Editing a minibinder against a Desulfuromonadia DUF4440 protein

The starting design is a 67-residue minibinder of three helices, the first two of which lie against the target, a DUF4440 domain-containing protein from Desulfuromonadia. All structures and outcomes here are computed rather than measured, so real binding may differ.

Target sequence: MRSLLALLALLCLAGCSTERRAVEDVMRLREKALATADAPLYASLLSSAYRDKGKDYTAERAELEGMIRGFGPVSYRSLDRTVTVHGADATVAGRYALKVTFRGRPLELAGEETIHLHRETGGWKIVGGL

Starting binder: NERERIKEIKEQIDNTLDFLIEMAKEGDASSKPKMIIKSALQFLAENAEHMTDEQKELLRKLVKYFQ

Predicted starting complex, target first:
Amino acid sequence: MRSLLALLALLCLAGCSTERRAVEDVMRLREKALATADAPLYASLLSSAYRDKGKDYTAERAELEGMIRGFGPVSYRSLDRTVTVHGADATVAGRYALKVTFRGRPLELAGEETIHLHRETGGWKIVGGL
Amino acid sequence: NERERIKEIKEQIDNTLDFLIEMAKEGDASSKPKMIIKSALQFLAENAEHMTDEQKELLRKLVKYFQ
């Protein structure tokens, strides 16, 4: 009984660290998708159940595809990041920098984000905060 | 140095305001790049101490327009 409890506790700790890394991998793929103008890759990170402030998956995907068509590659960089995992839900909060080109001139922009993710059969997916 | 850094920030403010004005001119029917527009508005808000009073008033109008 005690050995089983110790094993279960160890597996829970390993699971928490693995889930945080998986969420960070999604964020890394998002950054890559923006930097390479890869709309299919970015869309694969969104949950089909995405919903935030009246915008669903279809609307969010359309906005993203339009942004990529209009600007091409977008350099996104996290300046700080806090990843919180609670069960099958996660939040990524932090500040970021963006670099885009507009009419041949670079824009260096900044922002704050709070991105919500949920663990699905296919992995962690973005469900809000975009 | 500090003076050159401030000069660069003011140039970025000018370019960012020009960008937002152009986005506003493109009319009402668009999948406008909301992430980029939001980030531009945020950049201006964070650097408001380097903006003129006229630029701050323009920012207030742009924030209202893009709500």

The binder's second helix sets Met35 and Ile36 into a hydrophobic patch that includes target Met67, Phe71, Leu98 and Val100. Further along, binder Ser39 hydrogen bonds to target Tyr96, while binder Ala40 and Phe43 cover target Leu109. On the first helix, Phe19 nestles among target Phe71, Phe102 and Leu107, and binder Asp18 and Glu22 form salt bridges with Arg105 and Arg103 in a target loop. Each mutant is built on the running best, initially this design, and compared with it.

The first mutant changes binder glutamine 12 to tyrosine and glutamine 42 to leucine. Gln12 only grazes target Glu108, and Gln42 rests against target Gly111. Predicted affinity is lower, so neither edit is kept. Tyr12 lies against target Pro106 and Glu108, and Leu42 stays on Gly111, but binder Ile36 loses touch with target Val100. Leucine may be poorly suited to sitting over a glycine, which offers mostly polar backbone, though either edit could be responsible.

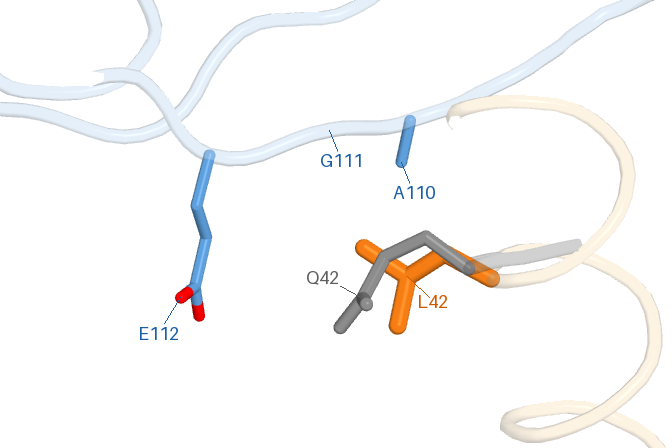
Glutamine 42 to leucine beside target Ala110, Gly111 and Glu112, with the old side chain gray, the new one orange and target residues blue. Dashes in these pictures mark polar contacts in a single prediction; a bond that most other predictions lack is treated as absent in the text.

Next come isoleucine 36 to methionine and phenylalanine 43 to histidine, both on the binder's second helix. Ile36 touches target Met67, Phe71 and Val100, and Phe43 covers target Leu109. The pair gives lower predicted affinity and is dropped. Met36 additionally reaches target Val74 and Leu98, while His43 only skims the strand around Leu109. A flexible methionine probably costs more to hold in place, and a polar histidine likely shields leucine less well.

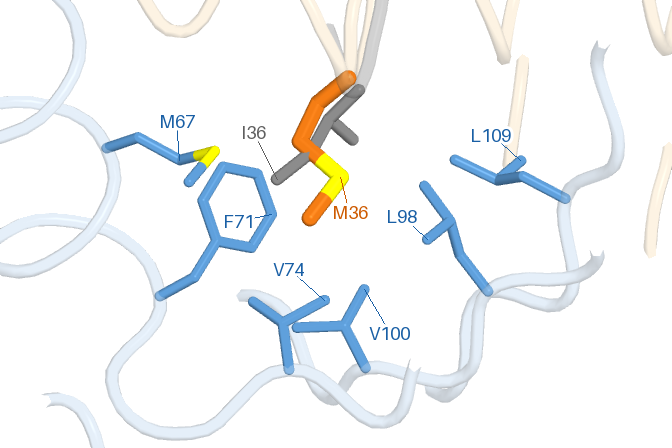
Isoleucine 36 to methionine among target Met67, Phe71, Val74, Leu98, Val100 and Leu109.

On the same helix, another mutant takes lysine 34 to histidine and lysine 38 to glutamine. Lys34 leans on target Glu63, near the like charge of target Lys55, and Lys38 brushes target Tyr96 and Glu112. Predicted affinity is about the same, and the running best stands. His34 retains the backbone hydrogen bond to Glu63, and Gln38 has no lasting contact, suggesting that neither lysine side chain contributes much.

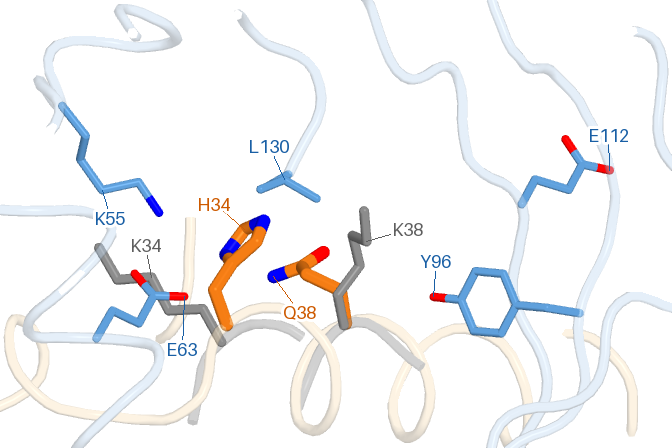
Lysine 34 to histidine and lysine 38 to glutamine, with target Lys55, Glu63, Tyr96 and Glu112.

Binder methionine 35 to tyrosine is then paired with alanine 40 to phenylalanine. Met35 sits among target Met67, Tyr76 and Leu98, and Ala40 faces target Leu109. Here predicted affinity is much lower, and the edits are discarded. The binder can no longer be placed reliably, so there are no new contacts to interpret. One or both rings may be too bulky for this closely fitting face.

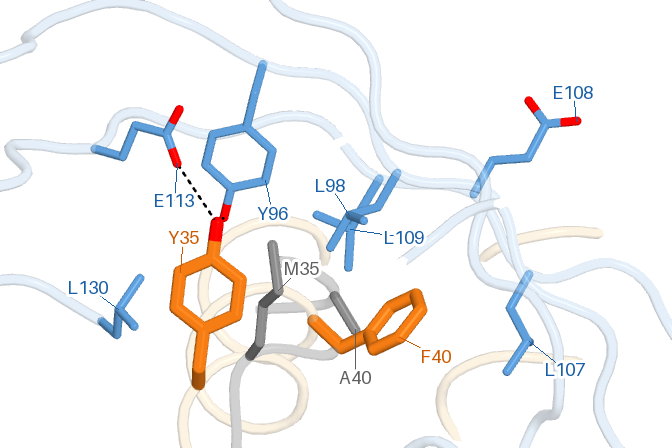
Methionine 35 to tyrosine and alanine 40 to phenylalanine, with target Tyr96, Leu98, Leu107 and Leu109.

The next mutant combines binder lysine 34 to glutamate with glutamine 42 to leucine. Lys34 lies near target Lys55 and Glu63, and Gln42 meets target Gly111. Predicted affinity comes out lower, leaving the starting design in place. Glu34 forms a salt bridge with Lys55 but sits close to Glu63, trading one repulsion for another. Leu42 still meets Gly111. Both mutants carrying this leucine fare worse, which casts suspicion on it without isolating it.

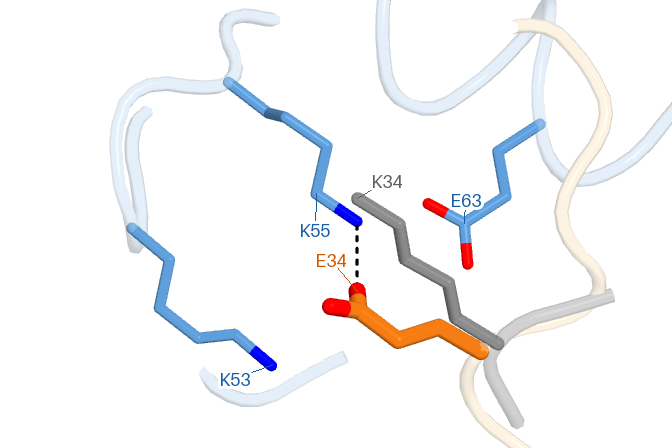
Lysine 34 to glutamate near target Lys53, Lys55 and Glu63.

Asparagine 1 to serine and lysine 64 to glutamate alter the binder's two ends, where neither residue keeps contact with the target. There is no appreciable change in predicted affinity, and the edits are not retained. Binder Asn15 settles against target Arg105, but the new residues remain off the interface, which probably explains the result.

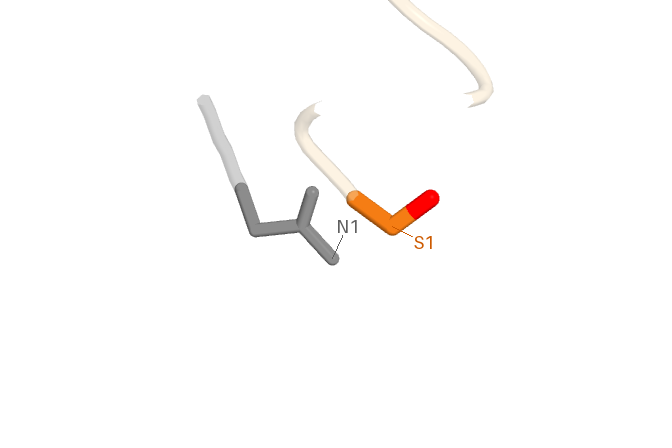
Asparagine 1 to serine, with no target residue near enough to draw.

Binder glutamine 12 to lysine comes with lysine 32 to aspartate. The old residues lightly touch target Glu108 and Glu63, respectively. Predicted affinity stays roughly level, so the running best is unchanged. Lys12 makes a salt bridge with Glu108, binder Glu26 gains one with target Arg103, and Asp32 remains marginal. Salt bridges at an interface's rim compete with water, which may be why these bring no net gain.

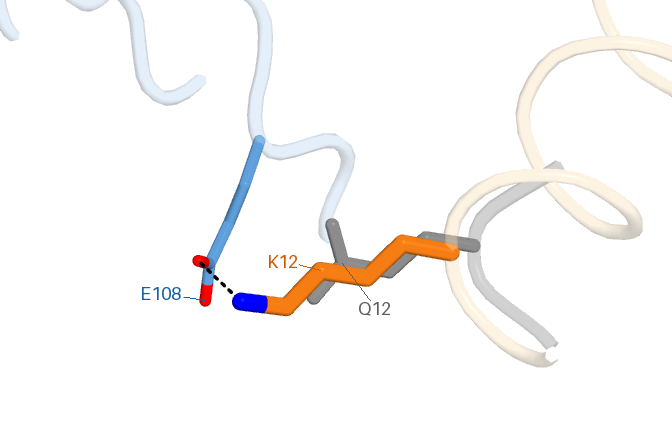
Glutamine 12 to lysine beside target Glu108.

In the loop before the binder's second helix, a mutant changes lysine 32 to leucine and proline 33 to arginine. Lys32 grazes target Glu63, and Pro33 rests on target Met67 and Phe71. The result is similar predicted affinity, and neither edit carries forward. Leu32 reaches target Leu34, Met67 and Ile68, but Arg33 holds only Met67, and the binder's Met35 and Gln42 lose target Tyr76 and Gly111. The gains and losses plausibly cancel.

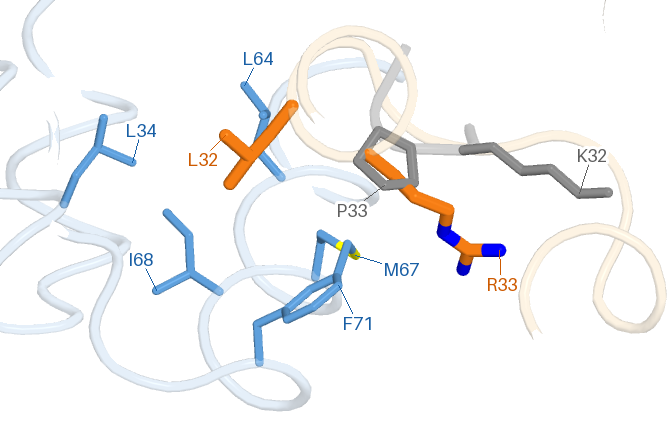
Lysine 32 to leucine and proline 33 to arginine near target Leu34, Met67, Ile68 and Phe71, with the old binder overlaid on the new pose.

Next are binder threonine 16 to alanine and glutamine 42 to serine. Thr16 just reaches target Leu107 and Leu109, and Gln42 lies against target Gly111. Predicted affinity is higher, and this mutant becomes the running best. Both new residues touch the target only lightly, but binder Asn15 gains a hydrogen bond to the backbone of target Pro106, and binder Gln12 settles on target Glu108. Smaller side chains may let the helices seat better along the target strand, though the credit cannot be divided.

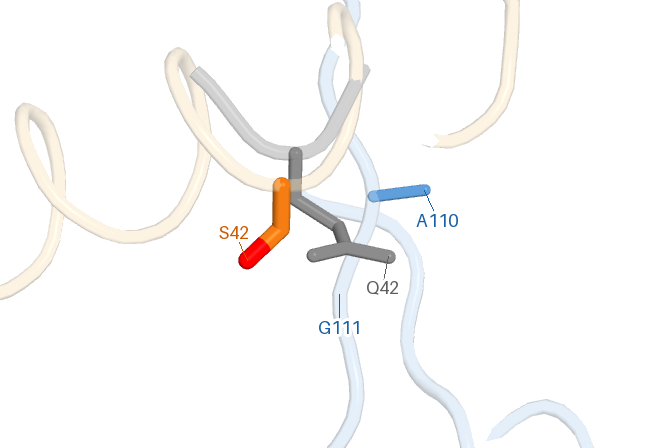
Glutamine 42 to serine beside target Ala110 and Gly111.

On that background, the binder's first helix receives asparagine 15 to valine and phenylalanine 19 to tryptophan. Asn15 bonds to the backbone of target Pro106, and Phe19 contacts target Phe71, Phe102 and Leu107. This gives far lower predicted affinity and is set aside. Val15 touches target Arg105 and Leu107, but its side chain cannot hydrogen bond. Trp19 loses Leu107, and binder Met23 loses Phe102. The larger ring may fit poorly, and the missing hydrogen bond could add to the cost.

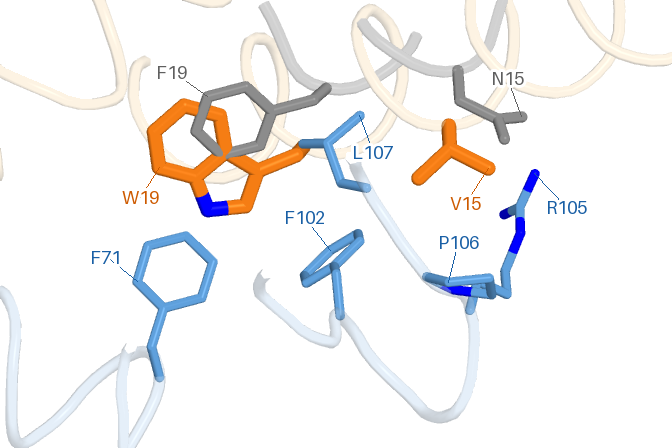
Asparagine 15 to valine and phenylalanine 19 to tryptophan, with target Phe71, Phe102, Arg105, Pro106 and Leu107.

Another mutant takes binder asparagine 15 to phenylalanine and lysine 32 to histidine. Asn15 has its hydrogen bond to target Pro106, and Lys32 brushes target Glu63. With higher predicted affinity, it takes over as the running best. Phe15 spreads across target Phe102, Arg105, Pro106 and Leu107, while His32 remains peripheral. That makes the ring the likelier contributor, perhaps burying enough surface to outweigh losing both the hydrogen bond and binder Asp18's salt bridge to Arg105. Valine would cover less of this site.

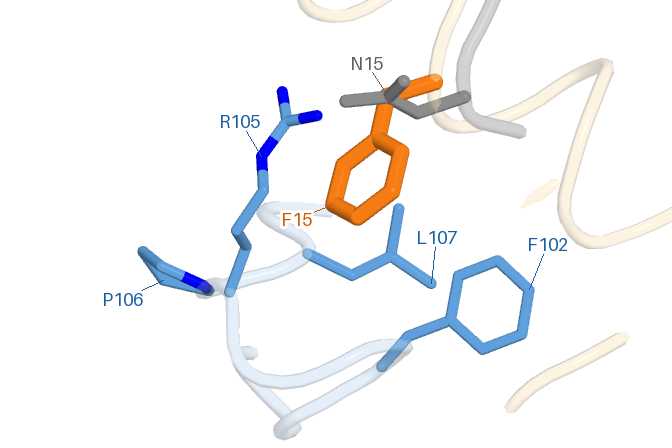
Asparagine 15 to phenylalanine with target Phe102, Arg105, Pro106 and Leu107.

Binder isoleucine 36 to phenylalanine is tried with lysine 38 to arginine. Ile36 fits against target Met67, Phe71 and Val100, and Lys38 skims target Tyr96 and Glu112. Predicted affinity is much lower, so both are dropped. Phe36 extends to target Val74 and Leu98, and Arg38 grazes target Leu130. However, binder Met35 loses target Leu34 and Met67, and binder Ser39 loses Leu98. As with methionine at 36, longer reach comes with a worse result, and here the ring may be prying its neighbors away.

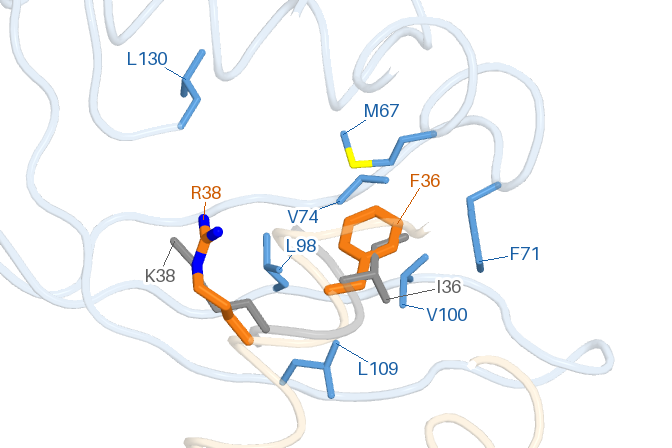
Isoleucine 36 to phenylalanine and lysine 38 to arginine, with target Met67, Phe71, Val74, Leu98, Val100 and Leu130.

The following mutant changes binder glutamate 22 to valine and lysine 34 to arginine. Glu22 touches target Phe102 and pairs with target Arg103, while Lys34 now pairs with target Glu63. Predicted affinity hardly moves, and the running best stays. Val22 keeps Phe102 but gives up the salt bridge. Arg34 bridges to target Glu60 and Glu63 and hydrogen bonds to the backbone of target Leu130, while remaining near target Lys55. These polar contacts may be worth little, or may offset the loss at 22.

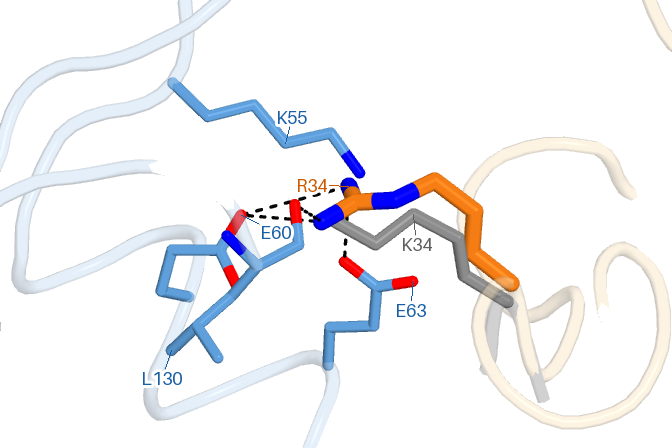
Lysine 34 to arginine among target Lys55, Glu60, Glu63 and Leu130.

Binder serine 31 to lysine accompanies methionine 35 to leucine. Ser31 lightly touches target Gly66, and Met35 contacts target Leu34, Met67, Tyr76 and Leu98. The pair yields higher predicted affinity, and both edits join the running best. Lys31 has no persistent contact, and Leu35 retains only Met67 and Leu98, so the contacts do not explain the gain. Leucine's lower flexibility and good fit in helices might help.

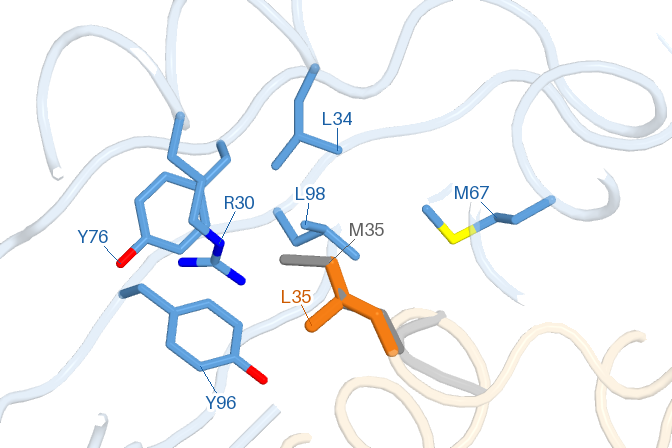
Methionine 35 to leucine among target Leu34, Met67, Tyr76, Tyr96 and Leu98.

Alanine 29 to proline and histidine 50 to tyrosine affect a binder loop and the second helix, at positions without stable target contact. Predicted affinity is essentially unchanged, and the edits are left out. Neither new residue engages the target, and any stiffening of the loop by proline seems to matter little.

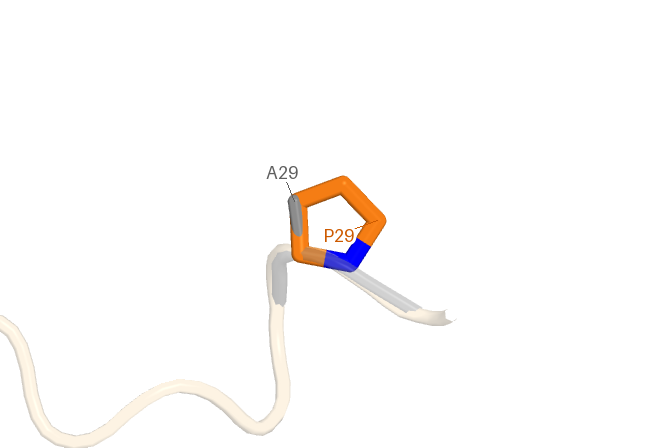
Alanine 29 to proline, with no target residue close enough to show.

Another pairing is binder glutamine 12 to glutamate and phenylalanine 19 to lysine. Gln12 grazes target Pro106 and Glu108, and Phe19 sits among target Phe71, Phe102 and Leu107. Predicted affinity is far lower, and the running best is retained. Glu12 touches Leu107, but Lys19 loses it, and binder Glu22 slips off Phe102. Replacing a ring with a charge in this hydrophobic site is the likely main cause, though an acid near Glu108 could also hurt.

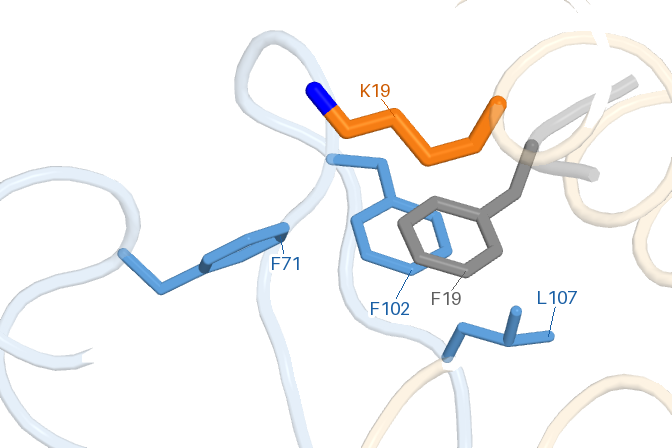
Phenylalanine 19 to lysine with target Phe71, Phe102 and Leu107.

The best design overall carries asparagine 15 to phenylalanine, threonine 16 to alanine, serine 31 to lysine, lysine 32 to histidine, methionine 35 to leucine and glutamine 42 to serine. Its predicted affinity is much higher than the starting design's, and its interface is modelled with confidence.

Final binder: NERERIKEIKEQIDFALDFLIEMAKEGDASKHPKLIIKSALSFLAENAEHMTDEQKELLRKLVKYFQ

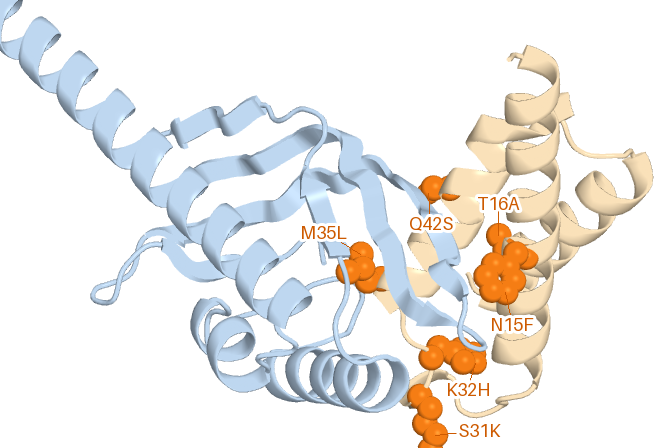
The whole final complex, with the target pale blue, the binder pale orange and side chains that differ from the start as orange spheres.

Against this target, the predictions favor well-sized hydrophobic side chains on two binder helices. On the first, Phe15 and Phe19 cover target Phe102 and Leu107, with Phe19 also reaching target Phe71. On the second, Leu35 and Ile36 occupy the patch around target Met67 and Leu98, Ser39 hydrogen bonds to target Tyr96, and Ala40 and Phe43 cover target Leu109. Small residues appear to suit binder positions 16 and 42.

Because the edits come in pairs, preferences at single positions remain inferences. With that limit, the predictions argue against tryptophan or lysine at binder position 19, longer or bulkier residues at 36, rings at 35 and 40 together, leucine at 42 and histidine at 43. Extra salt bridges around the rim bring no predicted gain, and the fit of the hydrophobic face appears to matter more than how many target residues it touches.